# Side-chain changes in a nanobody against a DUF7344 domain-containing protein

Target, from Halomicroarcula (possibly one domain of the protein): MSNTTTVRSDGWGELAHLSANERYRLLASDRRRVLLDALKETTVPTALASLATEVAAREEGVDAGDDEAVERVAVTLHHNHLPRMEDADLLRYDATTNCVVAESVSME

Starting nanobody: QVQLQESGGGLVAAGGSLRLSCAASGNTFGIIDRGWYRQAPGKERELVASISSRGRTDYADSVKGRFTISRDNAKNTVYLAMASLKPEDTAVYYCAAVERITPSPYFSDLKLKSYWGQGTQVTVSS

The site was largely helical, combining nonpolar target residues (Leu48, Ala49, Val70, Ala74, Val75) with Glu71, Arg72, His78 and His79. The starting nanobody met it through all three CDR loops and parts of its framework. Numbering is sequential along each chain, not by an antibody scheme. All structures and binding effects were computed, not measured, and may be mistaken.

Each trial modified the best design so far, called the reference, and was compared with it. Changed residues always belong to the binder.

## Trial 1: Arg100→Tyr, Phe107→Arg, Ser114→Asp

These CDR3 changes were predicted to be very harmful. Arg100 had formed a salt bridge with target Glu71, Phe107 had rested on Val70 and Glu71, and Ser114 had hydrogen-bonded to His78 and His79. With all three replaced, no reliable binding arrangement emerged.

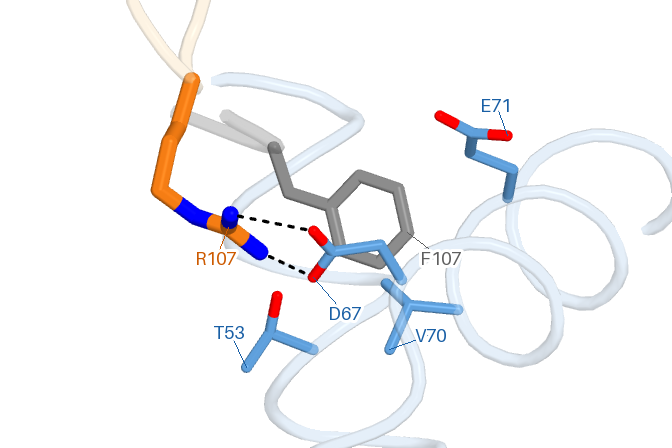
Phe107→Arg beside target Val70 and Glu71, with the old side chain gray, the new one orange and target residues blue. Only one of the repeated predictions is pictured each time, with dashes for its possible hydrogen bonds; some don't hold up in repeat predictions, and the text doesn't count them.

## Trial 2: Ser108→Glu, Ser114→Tyr

This CDR3 pair was predicted to be severely harmful, leaving the nanobody's placement uncertain. Ser108 had only grazed target Ala49, whereas Ser114 lay against His79, where a bulky ring may not fit.

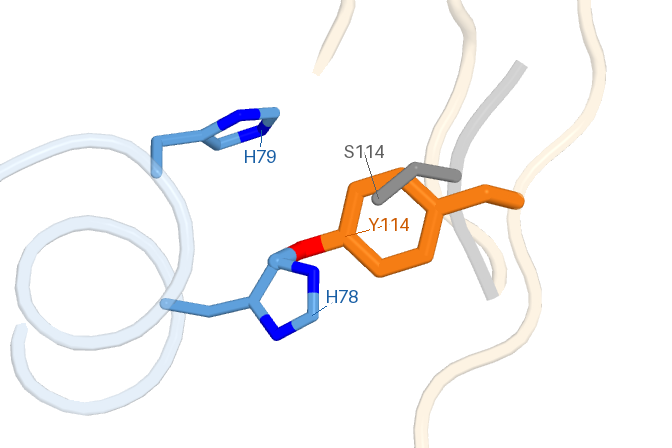
Ser114→Tyr beside target His78 and His79.

## Trial 3: Asp33→Trp, Leu112→Asn

A strongly harmful effect was predicted, with no dependable complex. Asp33 in CDR1 had touched target Val75, and Leu112 in CDR3 had nestled among Leu48, Ala74, Val75 and His78. Polar asparagine probably suited that mostly nonpolar pocket poorly, although tryptophan's bulk may also have interfered.

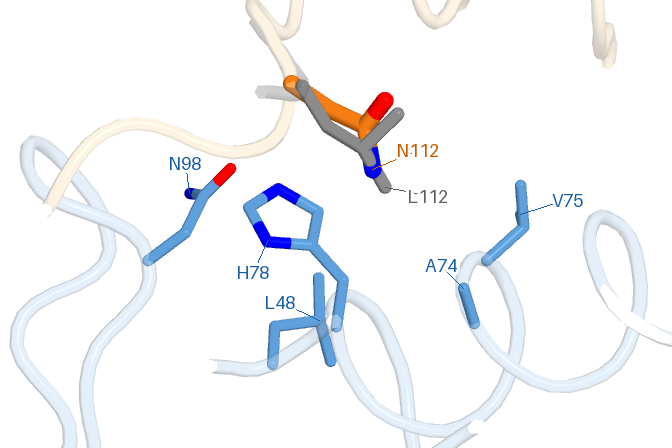
Leu112→Asn, overlaid on the reference pose, with target Leu48, Ala74, Val75 and His78.

## Trial 4: Phe107→Asp, Ser108→His, Leu110→Ala

Together, these CDR3 changes were predicted to be harmful. Phe107 and Leu110 had covered target Val70 and Ala49, but none of the new residues held a lasting contact, perhaps for lack of nonpolar surface. The nanobody shifted, and new salt bridges, including binder Asp33 to target Arg72, did not compensate.

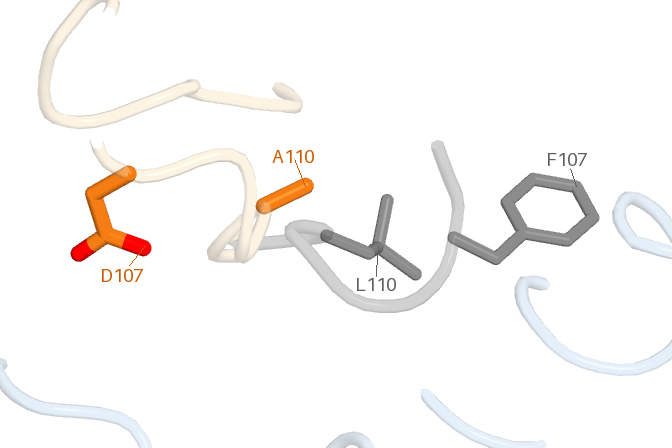
Phe107→Asp and Leu110→Ala, with the old binder overlaid on the new pose and no target residue near enough to draw.

## Trial 5: Asp33→Asn, Arg56→Ile

This pair was predicted to be harmless but no improvement, so it was not kept. Asn33 preserved the contact with target Val75. In CDR2, Ile56 still lay against target Arg72 without the old pairing of positive charges, yet that relief brought no net gain.

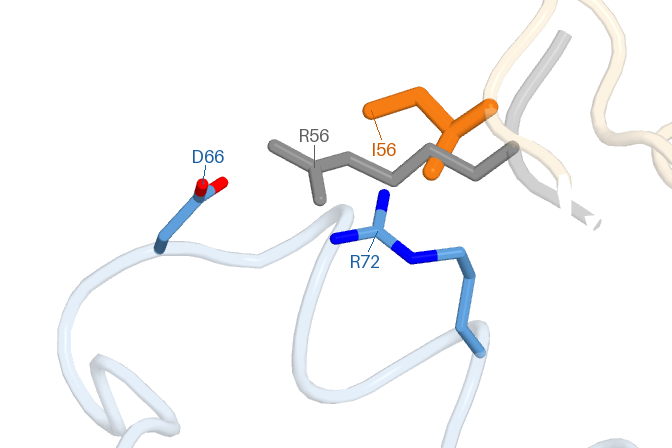
Arg56→Ile with target Asp66 and Arg72.

## Trial 6: Ile32→Arg, Asp58→Lys, Arg100→Tyr

These changes, one per CDR, were predicted to be very harmful and gave no credible pose. They removed the side chains that bridged to target Arg72 (Asp58) and Glu71 (Arg100), and replaced the nonpolar Ile32, beside Val75, with a charge. Lys58 may also have repelled Arg72.

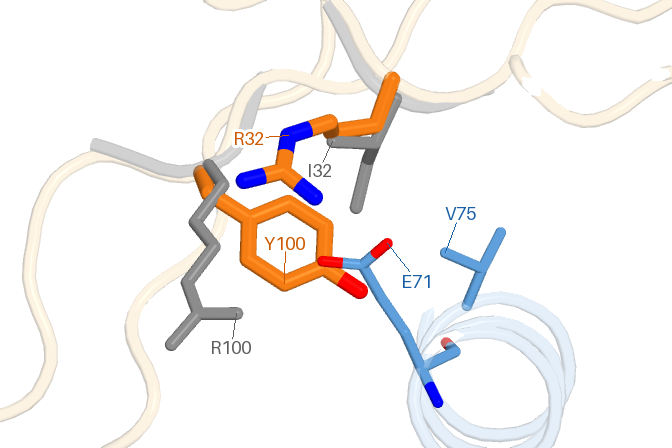
Arg100→Tyr and Ile32→Arg, overlaid on the reference pose, with target Glu71 and Val75.

## Trial 7: Arg54→Tyr, Phe107→His, Lys111→Gln

The predicted effect was harmful. Tyr54 in CDR2 still touched target Glu68 but could not retain the salt bridge. His107 exchanged packing on Val70 and Glu71 for a hydrogen bond to Asp67, possibly a poor trade. Position 111 in CDR3 remained marginal.

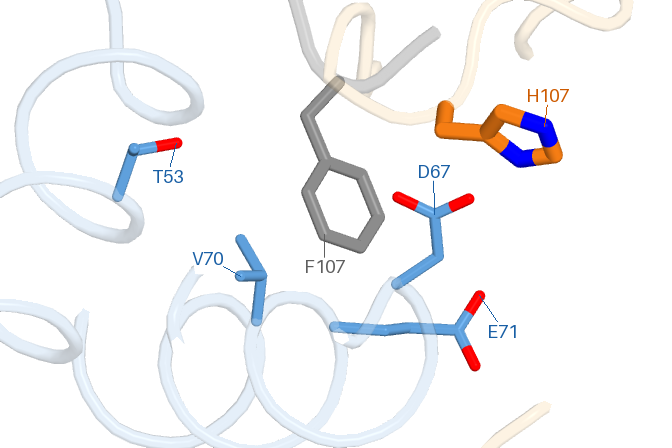
Phe107→His with target Asp67, Val70 and Glu71.

## Trial 8: Ser52→Gly, Leu112→Glu

The pair was predicted to be highly harmful, and the nanobody found no convincing position. Glycine removed the CDR2 hydroxyl that had hydrogen-bonded to target Glu68. Glutamate would have put a charge in the nonpolar pocket around Leu112, which is usually costly.

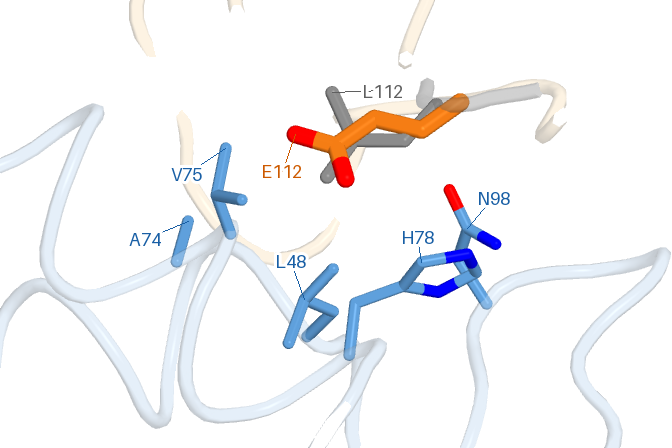
Leu112→Glu, overlaid on the reference pose, with target Leu48, Ala74, Val75 and His78.

## Trial 9: Arg54→Phe, Leu112→Phe

The two phenylalanines were predicted to be very harmful, with no trustworthy complex. Arg54 had paired with target Glu68, but losing that charge in trial 7 had not abolished the pose. The Leu112 pocket may therefore have required leucine's size and shape as well as nonpolar character.

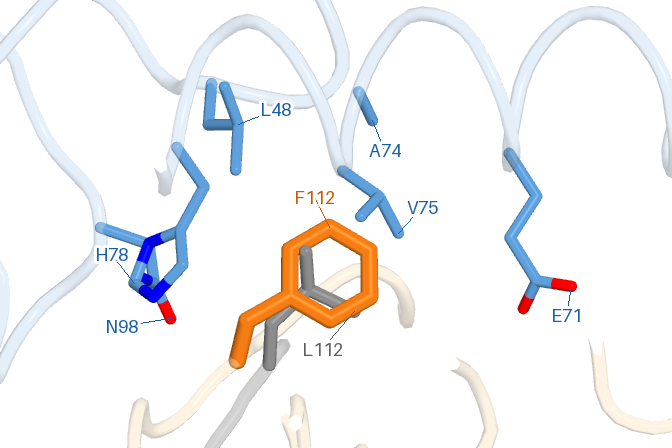
Leu112→Phe among target Leu48, Ala74, Val75 and His78.

## Trial 10: Asp33→Glu, Leu110→Gln

These changes were predicted to be harmful. The longer Glu33 only brushed target Arg72 and Val75, while polar Gln110 gave up leucine's contact with Ala49. Binder Ile32 also left Val75, suggesting looser nonpolar packing overall.

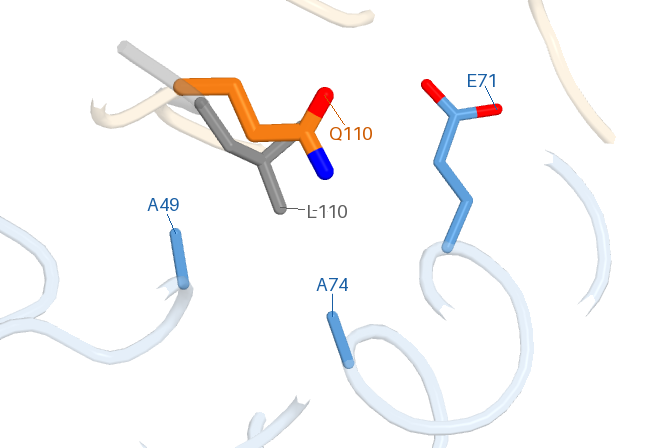
Leu110→Gln with target Ala49, Glu71 and Ala74.

## Trial 11: Ile32→Val, Phe107→Ile

This pair was predicted to be helpful and became the reference. The shorter Val32 kept its contact with target Glu71 but lost Val75. Ile107 retained Val70 and Glu71 and added Asp67, so a branched aliphatic chain may have fitted better than the ring. Binder Leu110 moved from Ala49 to Glu71.

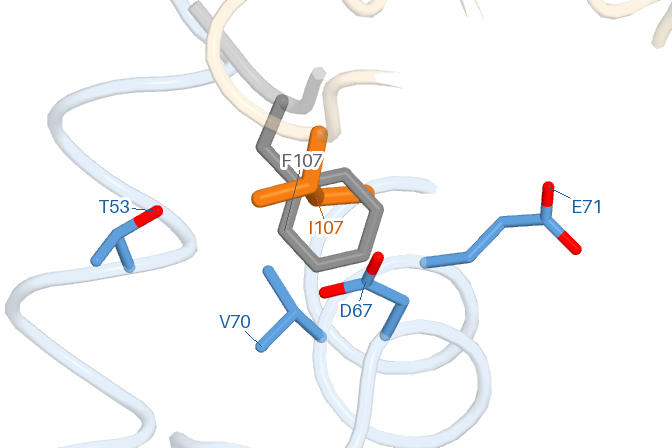
Phe107→Ile with target Asp67, Val70 and Glu71.

## Trial 12: Pro105→Lys, Ile107→His

A harmful effect was predicted for this CDR3 pair. Like proline, Lys105 scarcely reached target Asp67. His107 hydrogen-bonded to Asp67 and touched Thr53 and Val70, but lost Glu71. The contacts did not clearly explain the decline; removing proline may have loosened the loop.

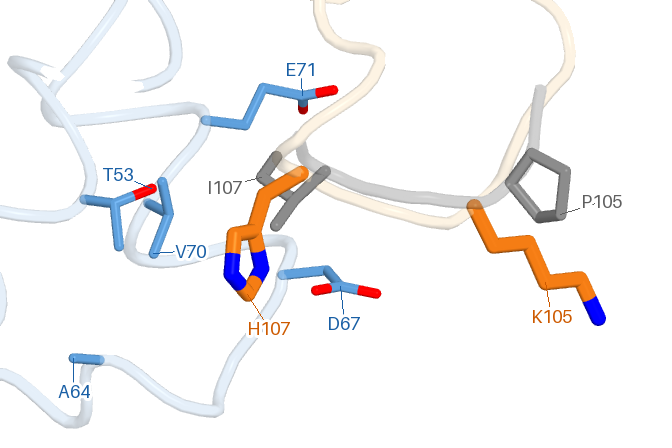
Ile107→His and Pro105→Lys with target Thr53, Asp67, Val70 and Glu71.

## Trial 13: Arg54→Gly, Arg56→Tyr, Leu110→Phe

The combination was predicted to be helpful, and all three changes were carried forward. Phe110 left target Glu71 and spread over Ala49, Val70 and Ala74, a nonpolar patch suited to a broad ring. Tyr56 lay against Arg72 without charge repulsion. These gains apparently outweighed the loss of Arg54's salt bridge to Glu68 and Ile107's packing on Val70 and Glu71.

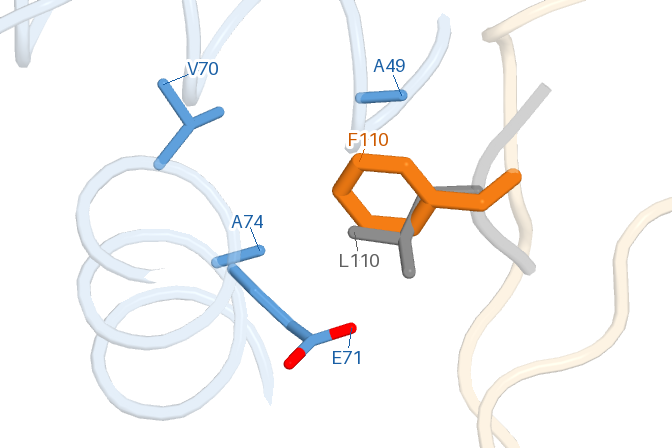
Leu110→Phe with target Ala49, Val70 and Ala74.

## Trial 14: Tyr56→Ser, Phe110→Leu

Removing both rings was predicted to be harmful. Ser56 hardly reached target Arg72, and Leu110 returned from the nonpolar patch to Glu71. Binder Ile107 regained its contacts, but evidently without making up the difference.

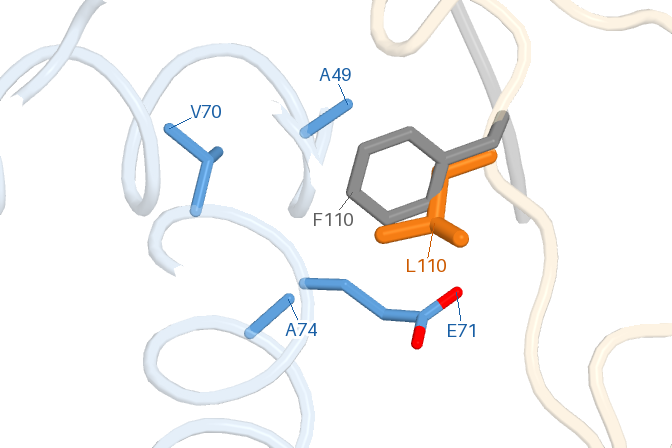
Phe110→Leu with target Ala49, Val70, Glu71 and Ala74.

## Trial 15: Tyr56→Ser, Val98→Ile

This pair was predicted to be harmful. Ser56 had no stable contact with the target, while Ile98 in CDR3 touched His79 in place of Val75. With trial 14, this suggested that position 56 needed enough bulk to reach Arg72, although serine was never tested alone.

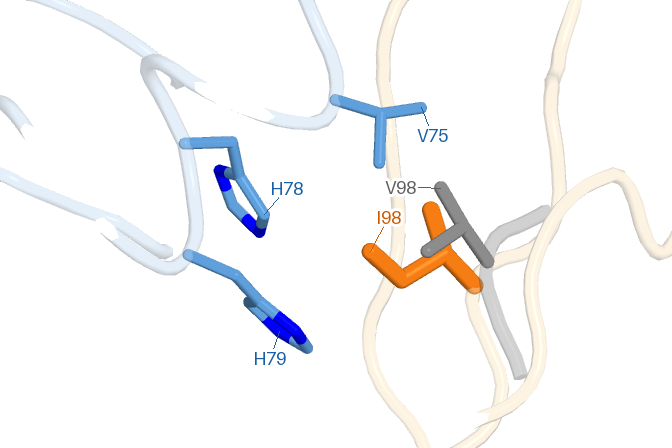
Val98→Ile with target Val75, His78 and His79.

## Trial 16: Val32→Ile, Arg100→Lys

These changes were predicted to be helpful and gave a new reference. The restored Ile32 touched target Glu71, as valine had. Lys100 preserved the salt bridge to Glu71 and also packed against it, perhaps aided by its flexible, slimmer chain. Binder Lys111 gained a hydrogen bond to the backbone of target Thr97.

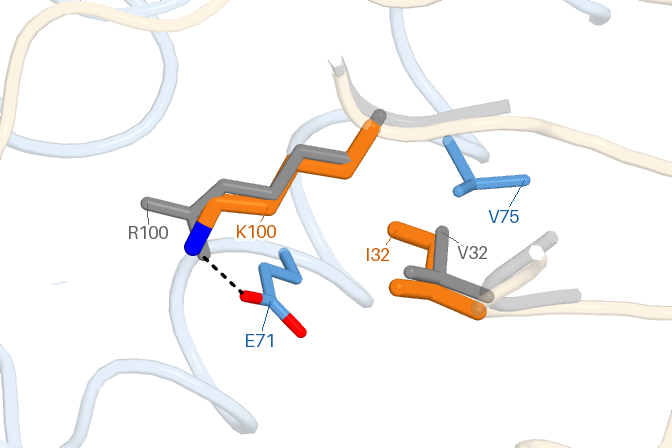
Arg100→Lys and Val32→Ile with target Glu71 and Val75.

## Trial 17: Ser52→Tyr, Tyr56→Leu, Val98→Pro

The set was predicted to be severely harmful, and no reliable pose remained. Ser52 had skimmed target Arg72, Tyr56 had rested on it, and Val98 had touched Val75. Crowding by Tyr52 or backbone distortion by proline could have been responsible.

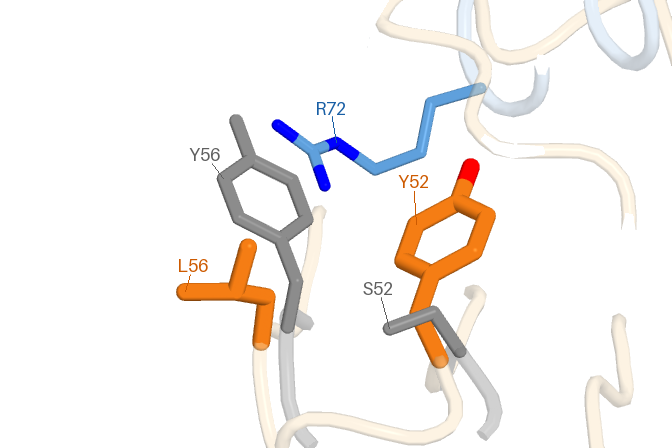
Ser52→Tyr and Tyr56→Leu, overlaid on the reference pose, with target Arg72.

## Trial 18: Phe110→Leu, Ser114→Asn

The predicted effect was very harmful. Leu110 again abandoned the nonpolar patch for target Glu71. Asn114 touched both histidines and hydrogen-bonded to His78, but lost serine's bond to His79. The drop exceeded that in trial 14, which shared Phe110→Leu, hinting that Ser114 mattered.

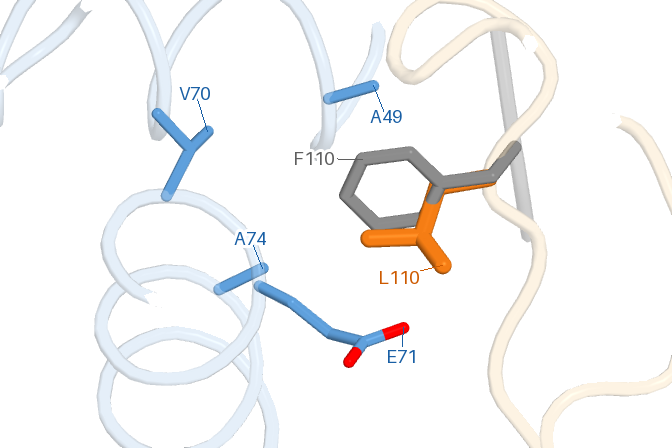
Phe110→Leu beside target Ala49, Val70, Glu71 and Ala74.

## The resulting design and the target's preferences

The best design, from trial 16, was predicted to be far better than the start and had a confidently modelled interface. It carried Arg54→Gly, Arg56→Tyr, Arg100→Lys, Phe107→Ile and Leu110→Phe.

Final sequence: QVQLQESGGGLVAAGGSLRLSCAASGNTFGIIDRGWYRQAPGKERELVASISSGGYTDYADSVKGRFTISRDNAKNTVYLAMASLKPEDTAVYYCAAVEKITPSPYISDFKLKSYWGQGTQVTVSS

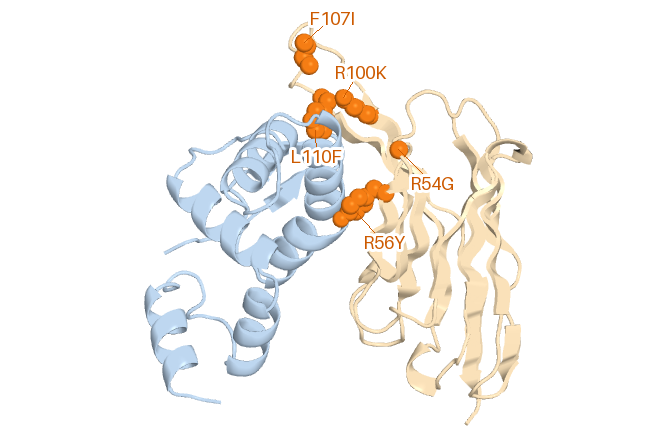
The whole final complex, with the target pale blue, the binder pale orange and side chains differing from the start as orange spheres.

Because changes came in groups, individual preferences remained inferences. The predictions favored a CDR3 with leucine at 112 in the pocket of target Leu48, Ala74, Val75 and His78, and phenylalanine at 110 over Ala49, Val70 and Ala74. They also favored a small hydroxyl at 114 bonding to both target histidines, a positive charge at 100 against Glu71, and an uncharged, bulky side chain such as tyrosine at 56 against Arg72. Binder Ile32, Asp33 and Val98 supported this core at Glu71 and Val75, and framework Tyr37 and Trp116 did so at His79, whereas the salt bridge from position 54 appeared dispensable.

The predictions argued against replacing Leu112 or Ser114, removing the charge at 100, shrinking residue 56 to serine, or placing polar or charged side chains at 107 and 110.